A binder for the phosphopantetheine attachment site from Bacillota must cover exposed nonpolar side chains on a small, strongly acidic protein. Burying nonpolar surface is generally favorable, but stripping water from nearby polar groups is costly, and an interface has to balance the two.

The target sequence is: MEELLEILNEIDDSIDYENETALIDDQLLDSFAIITLVSELEDAFDISIEASEMMPVNFNSAKAIWAMVQRLQED

The starting design, an 86-residue minibinder, is: SWRRYILKFVVVAAVLIILELVKAVKEGASDKYKKRLEKAAKIAIRLTKEVSPEVADVLQKLLDGAFENPDEVERKAKKLLKKVRQ

Modelled complex:
């Protein structure tokens, strides 16, 4: 979780990720930022994020992103 | 539909990243910045390929030409962006 927050802050350090629940729905992170995030997550956690995971429910909060990462690590 | 949403989302990202790369090439931006953009574009193209291999091929050709033919790539990328946003 701490490493995830570090990655998120490298992408955009102005967002309160612990309290934000609409990163995608409120357009706080654009498609460019999300693609960069995907790249960093795959490298950091040794996972493969497929197109089927590219849904707002998986990216709207740090909690949702972390849950997705943990699920993919078990695959 | 979900697949159309994903396709639009990742294709828009790829095109915007390629356009930013073209701008960086023309302006002589740092190699580190240009490599970061190229990596991001490759991720977006990979994700596009899972949904539409034909569109991914188009994007790959645009990325391949961004360094040698930035003006041509810019024109083609802007045209593709308009089609996706329609």
């Amino acid at each position: 979780m701490e490493e995830l927050l570090e990655i998120l802050n490298e992408i955009d350090d102005s967002i309160d990720y612990e309290n934000e629940t609409a990163l995608i729905d409120d357009q706080l992170l654009d498609s460019f930022a999300i693609i960069t995030l995907v790249s960093e997550l795959e490298d950091a956690f040794d996972i493969s994020i497929e197109a089927s995971e590219m849904m707002p429910v998986n990216f709207n909060s740090a909690k949702a992103i972390w849950a997705m990462v943990q699920r993919l690590q078990e695959d | 539909s979900w697949r159309r949403y994903i396709l639009k989302f990742v294709v828009v990202a790829a095109v915007l990243i390629i356009l930013e790369l073209v701008k960086a090439v023309k302006e002589g931006a740092s190699d580190k910045y240009k490599k970061r953009l190229e990596k991001a574009a490759k991720i977006a193209i990979r994700l596009t390929k899972e949904v539409s291999p034909e569109v991914a091929d188009v994007l790959q050709k645009l990325l391949d030409g961004a360094f040698e033919n930035p003006d041509e790539v810019e024109r083609k990328a802007k045209k593709l962006l308009k089609k996706v946003r329609q």

All structures and changes in binding described here are computed by a model rather than measured. The binder meets the target through helices 1 and 2. Each round makes one substitution in the current lead, initially the starting design, and compares the variant with it.

Round 1 makes E50Q in binder helix 2, where the glutamate touches target E50 and A51, hydrogen-bonds to the A51 backbone, and sits near the like charge of target E50. The predicted status of E50Q is affinity retained, and the current lead is unchanged. Glutamine keeps those contacts and replaces the charge repulsion with a hydrogen bond to target E50. The contacts do not explain why this brings no clear gain.

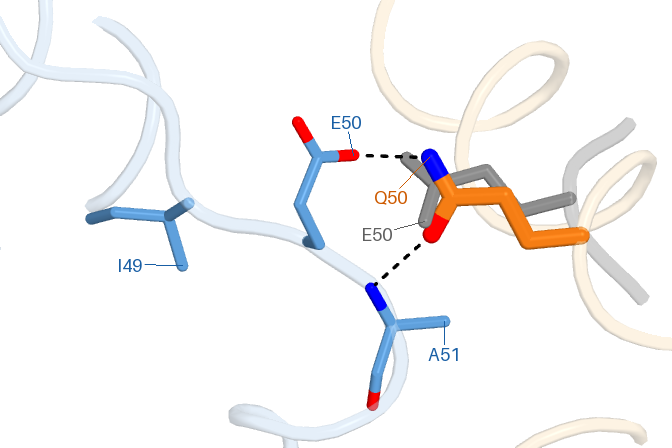
Binder E50Q is shown with target I49, E50 and A51, with the old side chain in gray, the new one in orange and target residues in blue. Dashes in these pictures mark polar contacts in a single prediction; the text goes by what most predictions agree on, which may be fewer bonds.

Round 2 makes R46I in helix 2, replacing an arginine that forms a salt bridge with target E42 and a hydrogen bond to the backbone of target I49. Weaker binding is computed for R46I, and it is set aside. The variant cannot be placed reliably on the target, so its contacts are unknown. Isoleucine can form neither polar interaction, which plausibly accounts for the loss.

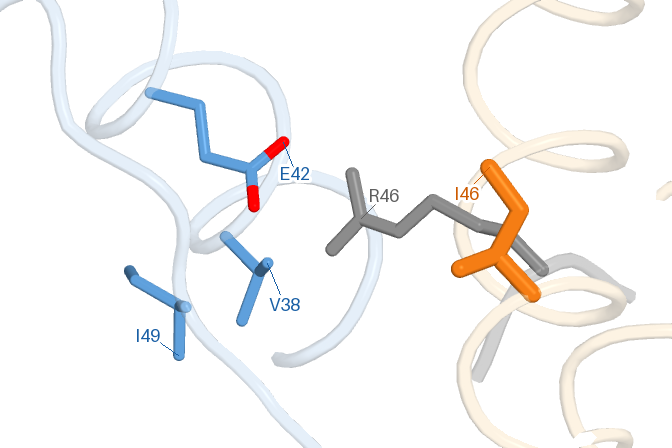
Binder R46I is shown with target V38, E42 and I49.

Round 3 makes A44Y in helix 2, where the alanine rests against target I35. Binding after A44Y is predicted to be greatly reduced, and alanine stays. No dependable bound arrangement emerges, but a likely cause is that a phenol ring cannot fit the space occupied by a methyl group.

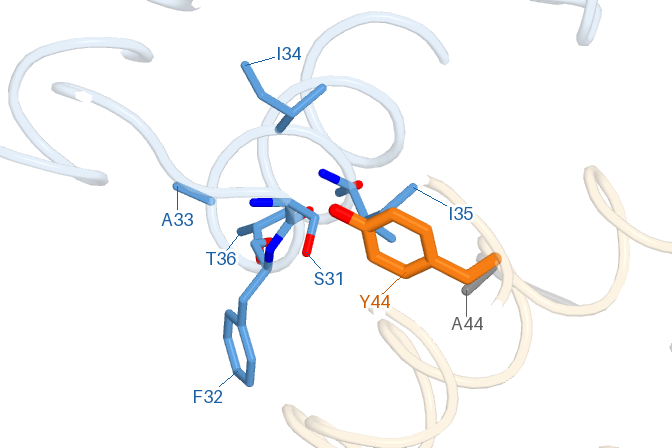
Binder A44Y, laid onto the earlier design's pose, is shown with target S31 through T36.

Round 4 makes E50M, replacing the binder glutamate that lies beside target E50 and hydrogen-bonds to the backbone of target A51. The variant's affinity is estimated to be lower than that of the current lead, which stands. Methionine touches both target residues but loses the hydrogen bond, suggesting that this polar contact is worth more than relief from the like charge.

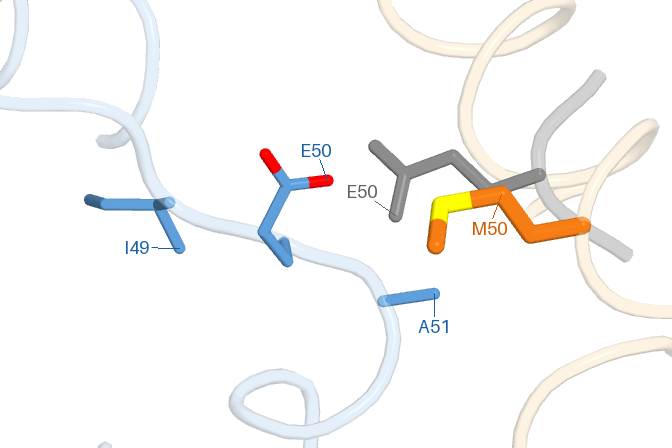
Binder E50M is shown with target I49, E50 and A51.

Round 5 makes A40L in helix 2, where the alanine only grazes target I35. The modelled status of A40L is affinity greatly improved, and the variant becomes the current lead. Leucine sits firmly against target I35, probably burying nonpolar surface that alanine cannot reach. Elsewhere, binder R36 gains a salt bridge with target E40, which may contribute, while binder W2 and L37 lose contact with target S52 and F32, respectively.

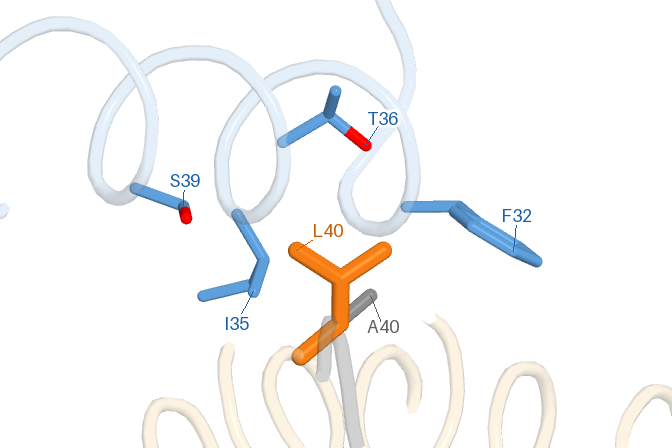
Binder A40L is shown with target F32, I35, T36 and S39.

Round 6 makes I43R in helix 2, at an isoleucine lying against target I35 and S39. Much weaker binding is computed for I43R, and it is not kept. Arginine touches target S39, hydrogen-bonds to its side chain and backbone, and forms salt bridges with target E42 and D43, while binder W2 regains target S52. Position 43 no longer touches target I35, however, and the new polar interactions apparently cannot repay that loss of hydrophobic contact.

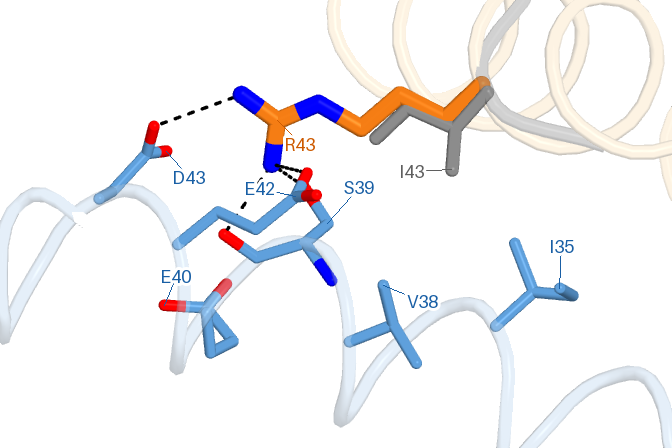
Binder I43R is shown with target I35, S39, E42 and D43.

Round 7 makes Y5W in helix 1, where the tyrosine leans on target P56. Binding after Y5W is expected to be reduced, so tyrosine remains. Tryptophan still meets target P56, but binder W2 loses contact with target M55. The larger ring may disturb its neighbor without adding anything in return.

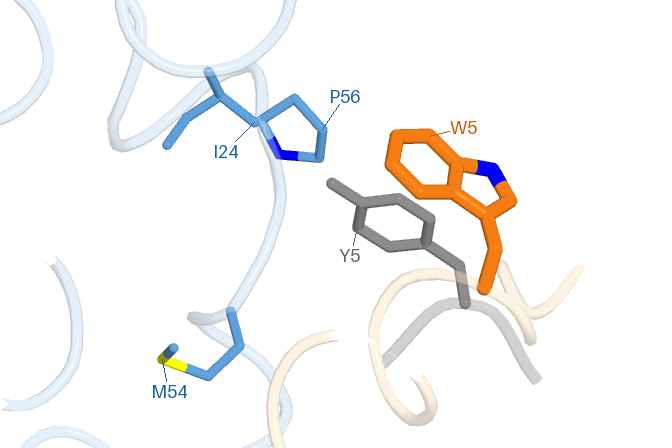
Binder Y5W is shown with target I24, M54 and P56.

Round 8 makes L47P in helix 2, at a leucine touching target E50, A51 and M54. The variant's affinity is estimated to be far below that of the current lead, and it is discarded. Proline retains target A51 and M54, but binder positions 47 and 50 both stop packing against target E50. Binder I6 also loses target A51, and binder F9 loses target M54. Proline lacks a backbone amide hydrogen and probably distorts the helix, which would explain losses so widespread.

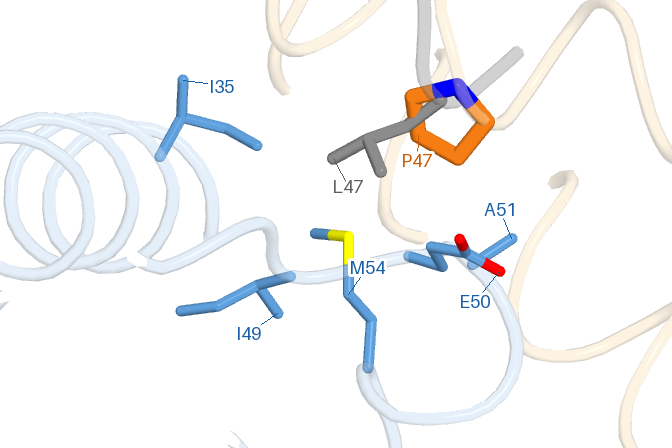
Binder L47P is shown with target I35, E50, A51 and M54.

Round 9 makes E50Q again, now alongside L40. The binder glutamate still touches target E50 and A51, with the same backbone hydrogen bond and opposing carboxylate. The predicted status of E50Q is affinity improved, and it joins the current lead. Glutamine keeps the bond to the backbone of target A51 and adds one to target E50, plausibly turning repulsion into attraction. These contacts match those of round 1, so they do not explain why the benefit appears only in this background.

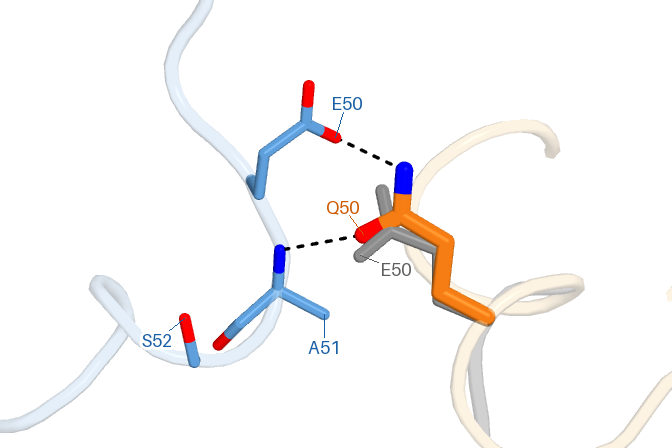
Binder E50Q is shown with target E50, A51 and S52.

Round 10 makes V12D in helix 1, where the valine has only marginal contact with target S31. Much tighter binding is computed for V12D, and it is carried forward with A40L and E50Q. Aspartate lies against target S31 and hydrogen-bonds to it, while binder L16 gains contact with target F32. A carboxylate is a good acceptor for a serine hydroxyl, and this bond may seat helix 1 more closely.

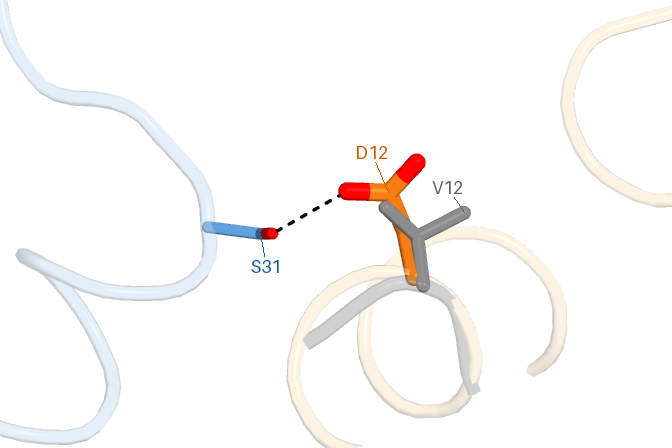
Binder V12D is shown with target S31.

Round 11 makes I17F in helix 1, at an isoleucine touching target F32 and I35. Binding after I17F is predicted to be reduced, and isoleucine stays. Phenylalanine reaches both residues, but binder E20 loses target F32 and binder L40 loses target I35. The ring seems to hold its place at the expense of the surrounding side chains.

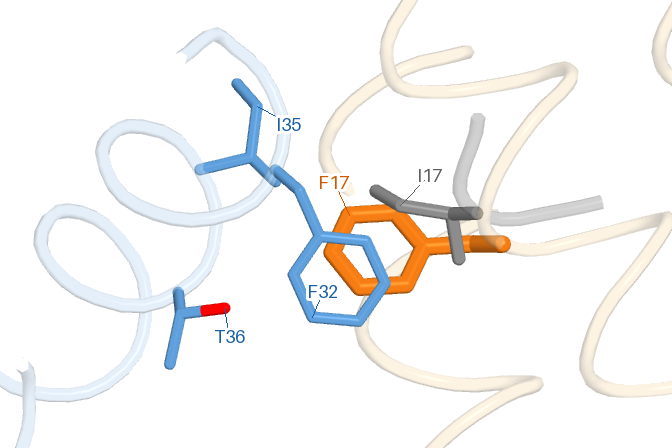
Binder I17F is shown with target F32, I35 and T36.

Round 12 repeats I43R in the current lead, where the isoleucine still contacts target I35 and S39. The variant's affinity is estimated to be lower, and it is not adopted. Arginine touches target S39 and E42, hydrogen-bonds to the serine, and forms salt bridges with target E42 and D43. It again gives up target I35, the likely common cause in both rounds, and binder R46 also loses its bond to the backbone of target I49.

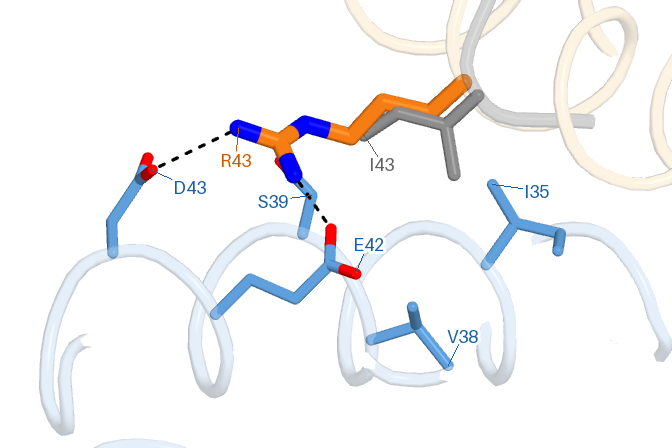
Binder I43R is shown with target I35, V38, S39, E42 and D43.

Round 13 makes W2I near the start of helix 1, where the tryptophan rests on target M55. The modelled status of W2I is affinity retained, and the current lead keeps tryptophan. Isoleucine also meets target M55, suggesting that this nonpolar contact does not require an indole ring.

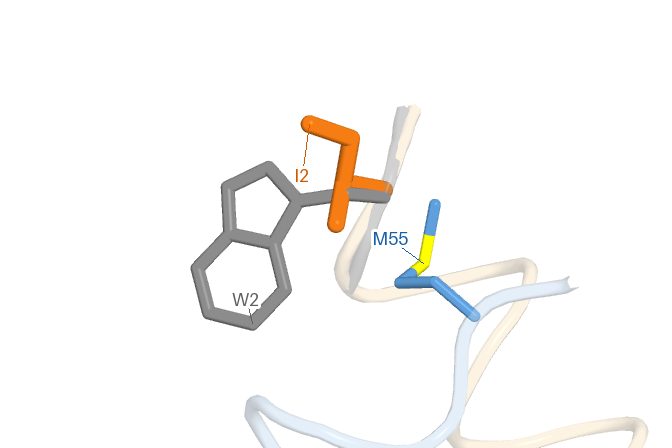
Binder W2I is shown with target M55.

Round 14 makes D12T in helix 1, replacing the aspartate that touches and hydrogen-bonds to target S31. Weaker binding is computed for D12T, so aspartate remains. Threonine only brushes the serine and forms no hydrogen bond to it, and binder L16 loses target F32. Branched like valine, threonine probably lacks the reach and geometry needed here, despite being polar.

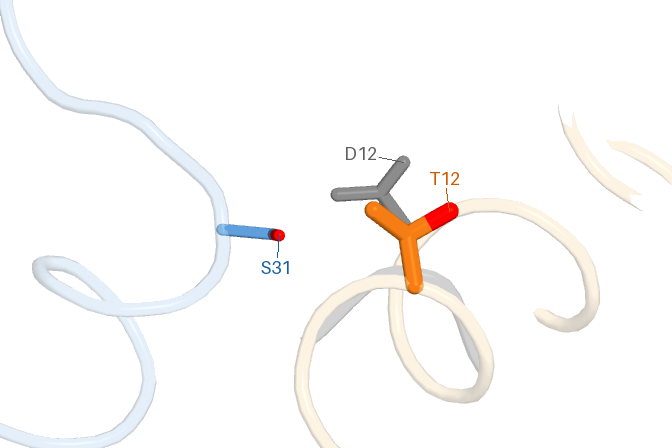
Binder D12T is shown with target S31.

Round 15 makes R46K in helix 2, at the arginine that pairs with target E42 and bonds to the backbone of target I49. Binding after R46K is expected to be essentially unchanged, and the current lead stands. Lysine preserves the salt bridge but not the backbone bond. Taken with R46I, this suggests that the positive charge is the more important feature.

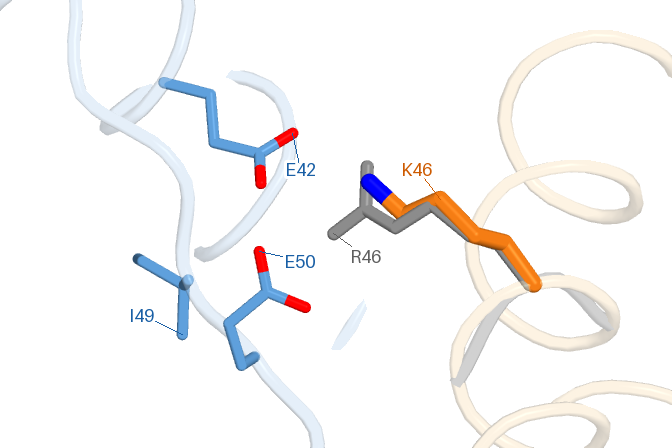
Binder R46K is shown with target E42, I49 and E50.

Round 16 makes A13V in helix 1, where the alanine touches target S31 and I35 and its backbone hydrogen-bonds to that serine. The variant's affinity is estimated to be far lower than that of the current lead, and it is dropped. Valine still touches both residues, but the backbone bond disappears, as does the bond from binder D12 to target S31. Binder L16 loses target F32 and binder I17 loses target I35, although binder W2 and L37 gain target S52 and F32. The added bulk probably wedges helix 1 away from the serine.

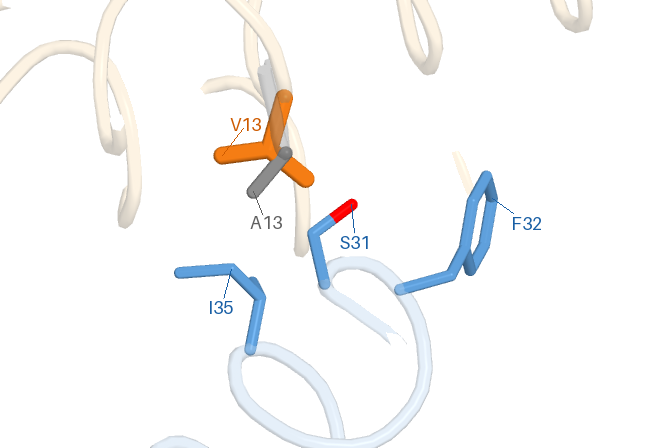
Binder A13V is shown with target S31, F32 and I35.

Round 17 makes A44F in helix 2, at the alanine adjoining target I35. The predicted status of A44F is affinity greatly diminished, and alanine is kept. Phenylalanine touches target I35 and binder L37 gains target F32, but in helix 1, Y5 loses target M55, L16 loses target F32, and A13 loses its backbone bond to target S31. As with tyrosine, the ring appears too large for this space.

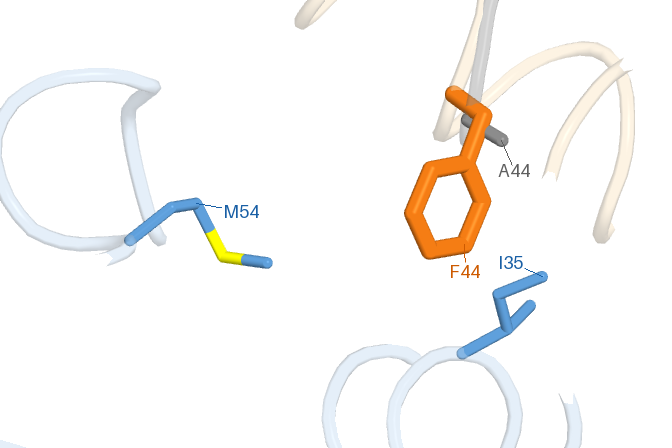
Binder A44F is shown with target I35 and M54.

The best design overall carries V12D, A40L and E50Q. It is predicted to bind far more tightly than the starting design, and its interface is modelled with confidence.

Its sequence is: SWRRYILKFVVDAAVLIILELVKAVKEGASDKYKKRLEKLAKIAIRLTKQVSPEVADVLQKLLDGAFENPDEVERKAKKLLKKVRQ

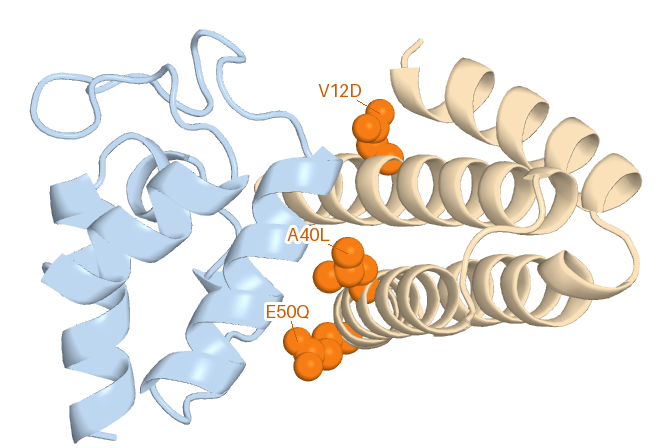
The final complex is shown with the target in pale blue, the binder in pale orange and the side chains that differ from the start as orange spheres.

The predictions favor a binder that surrounds target I35 with closely fitted nonpolar side chains: leucine at binder position 40, isoleucine at 17 and 43, and alanine at 13 and 44. In the model, binder L16 and E20 help cover target F32, while binder I6, F9 and L47 gather around target M54. Binder Y5 is preferred to tryptophan against target P56, and either tryptophan or isoleucine serves at position 2 against target M55.

Around this core, the favored polar groups are aspartate at binder position 12 for target S31, arginine or lysine at 46 for target E42, and, at least alongside L40, glutamine at 50 for target E50 and the A51 backbone. Binder R36 and K39 add modelled salt bridges to target E40 and D43, though neither is varied. The predictions disfavor extra bulk at binder positions 13 and 44, phenylalanine at 17, proline at 47, nonpolar replacements at 46 and 50, and trading the hydrophobic contact at 43 for additional salt bridges.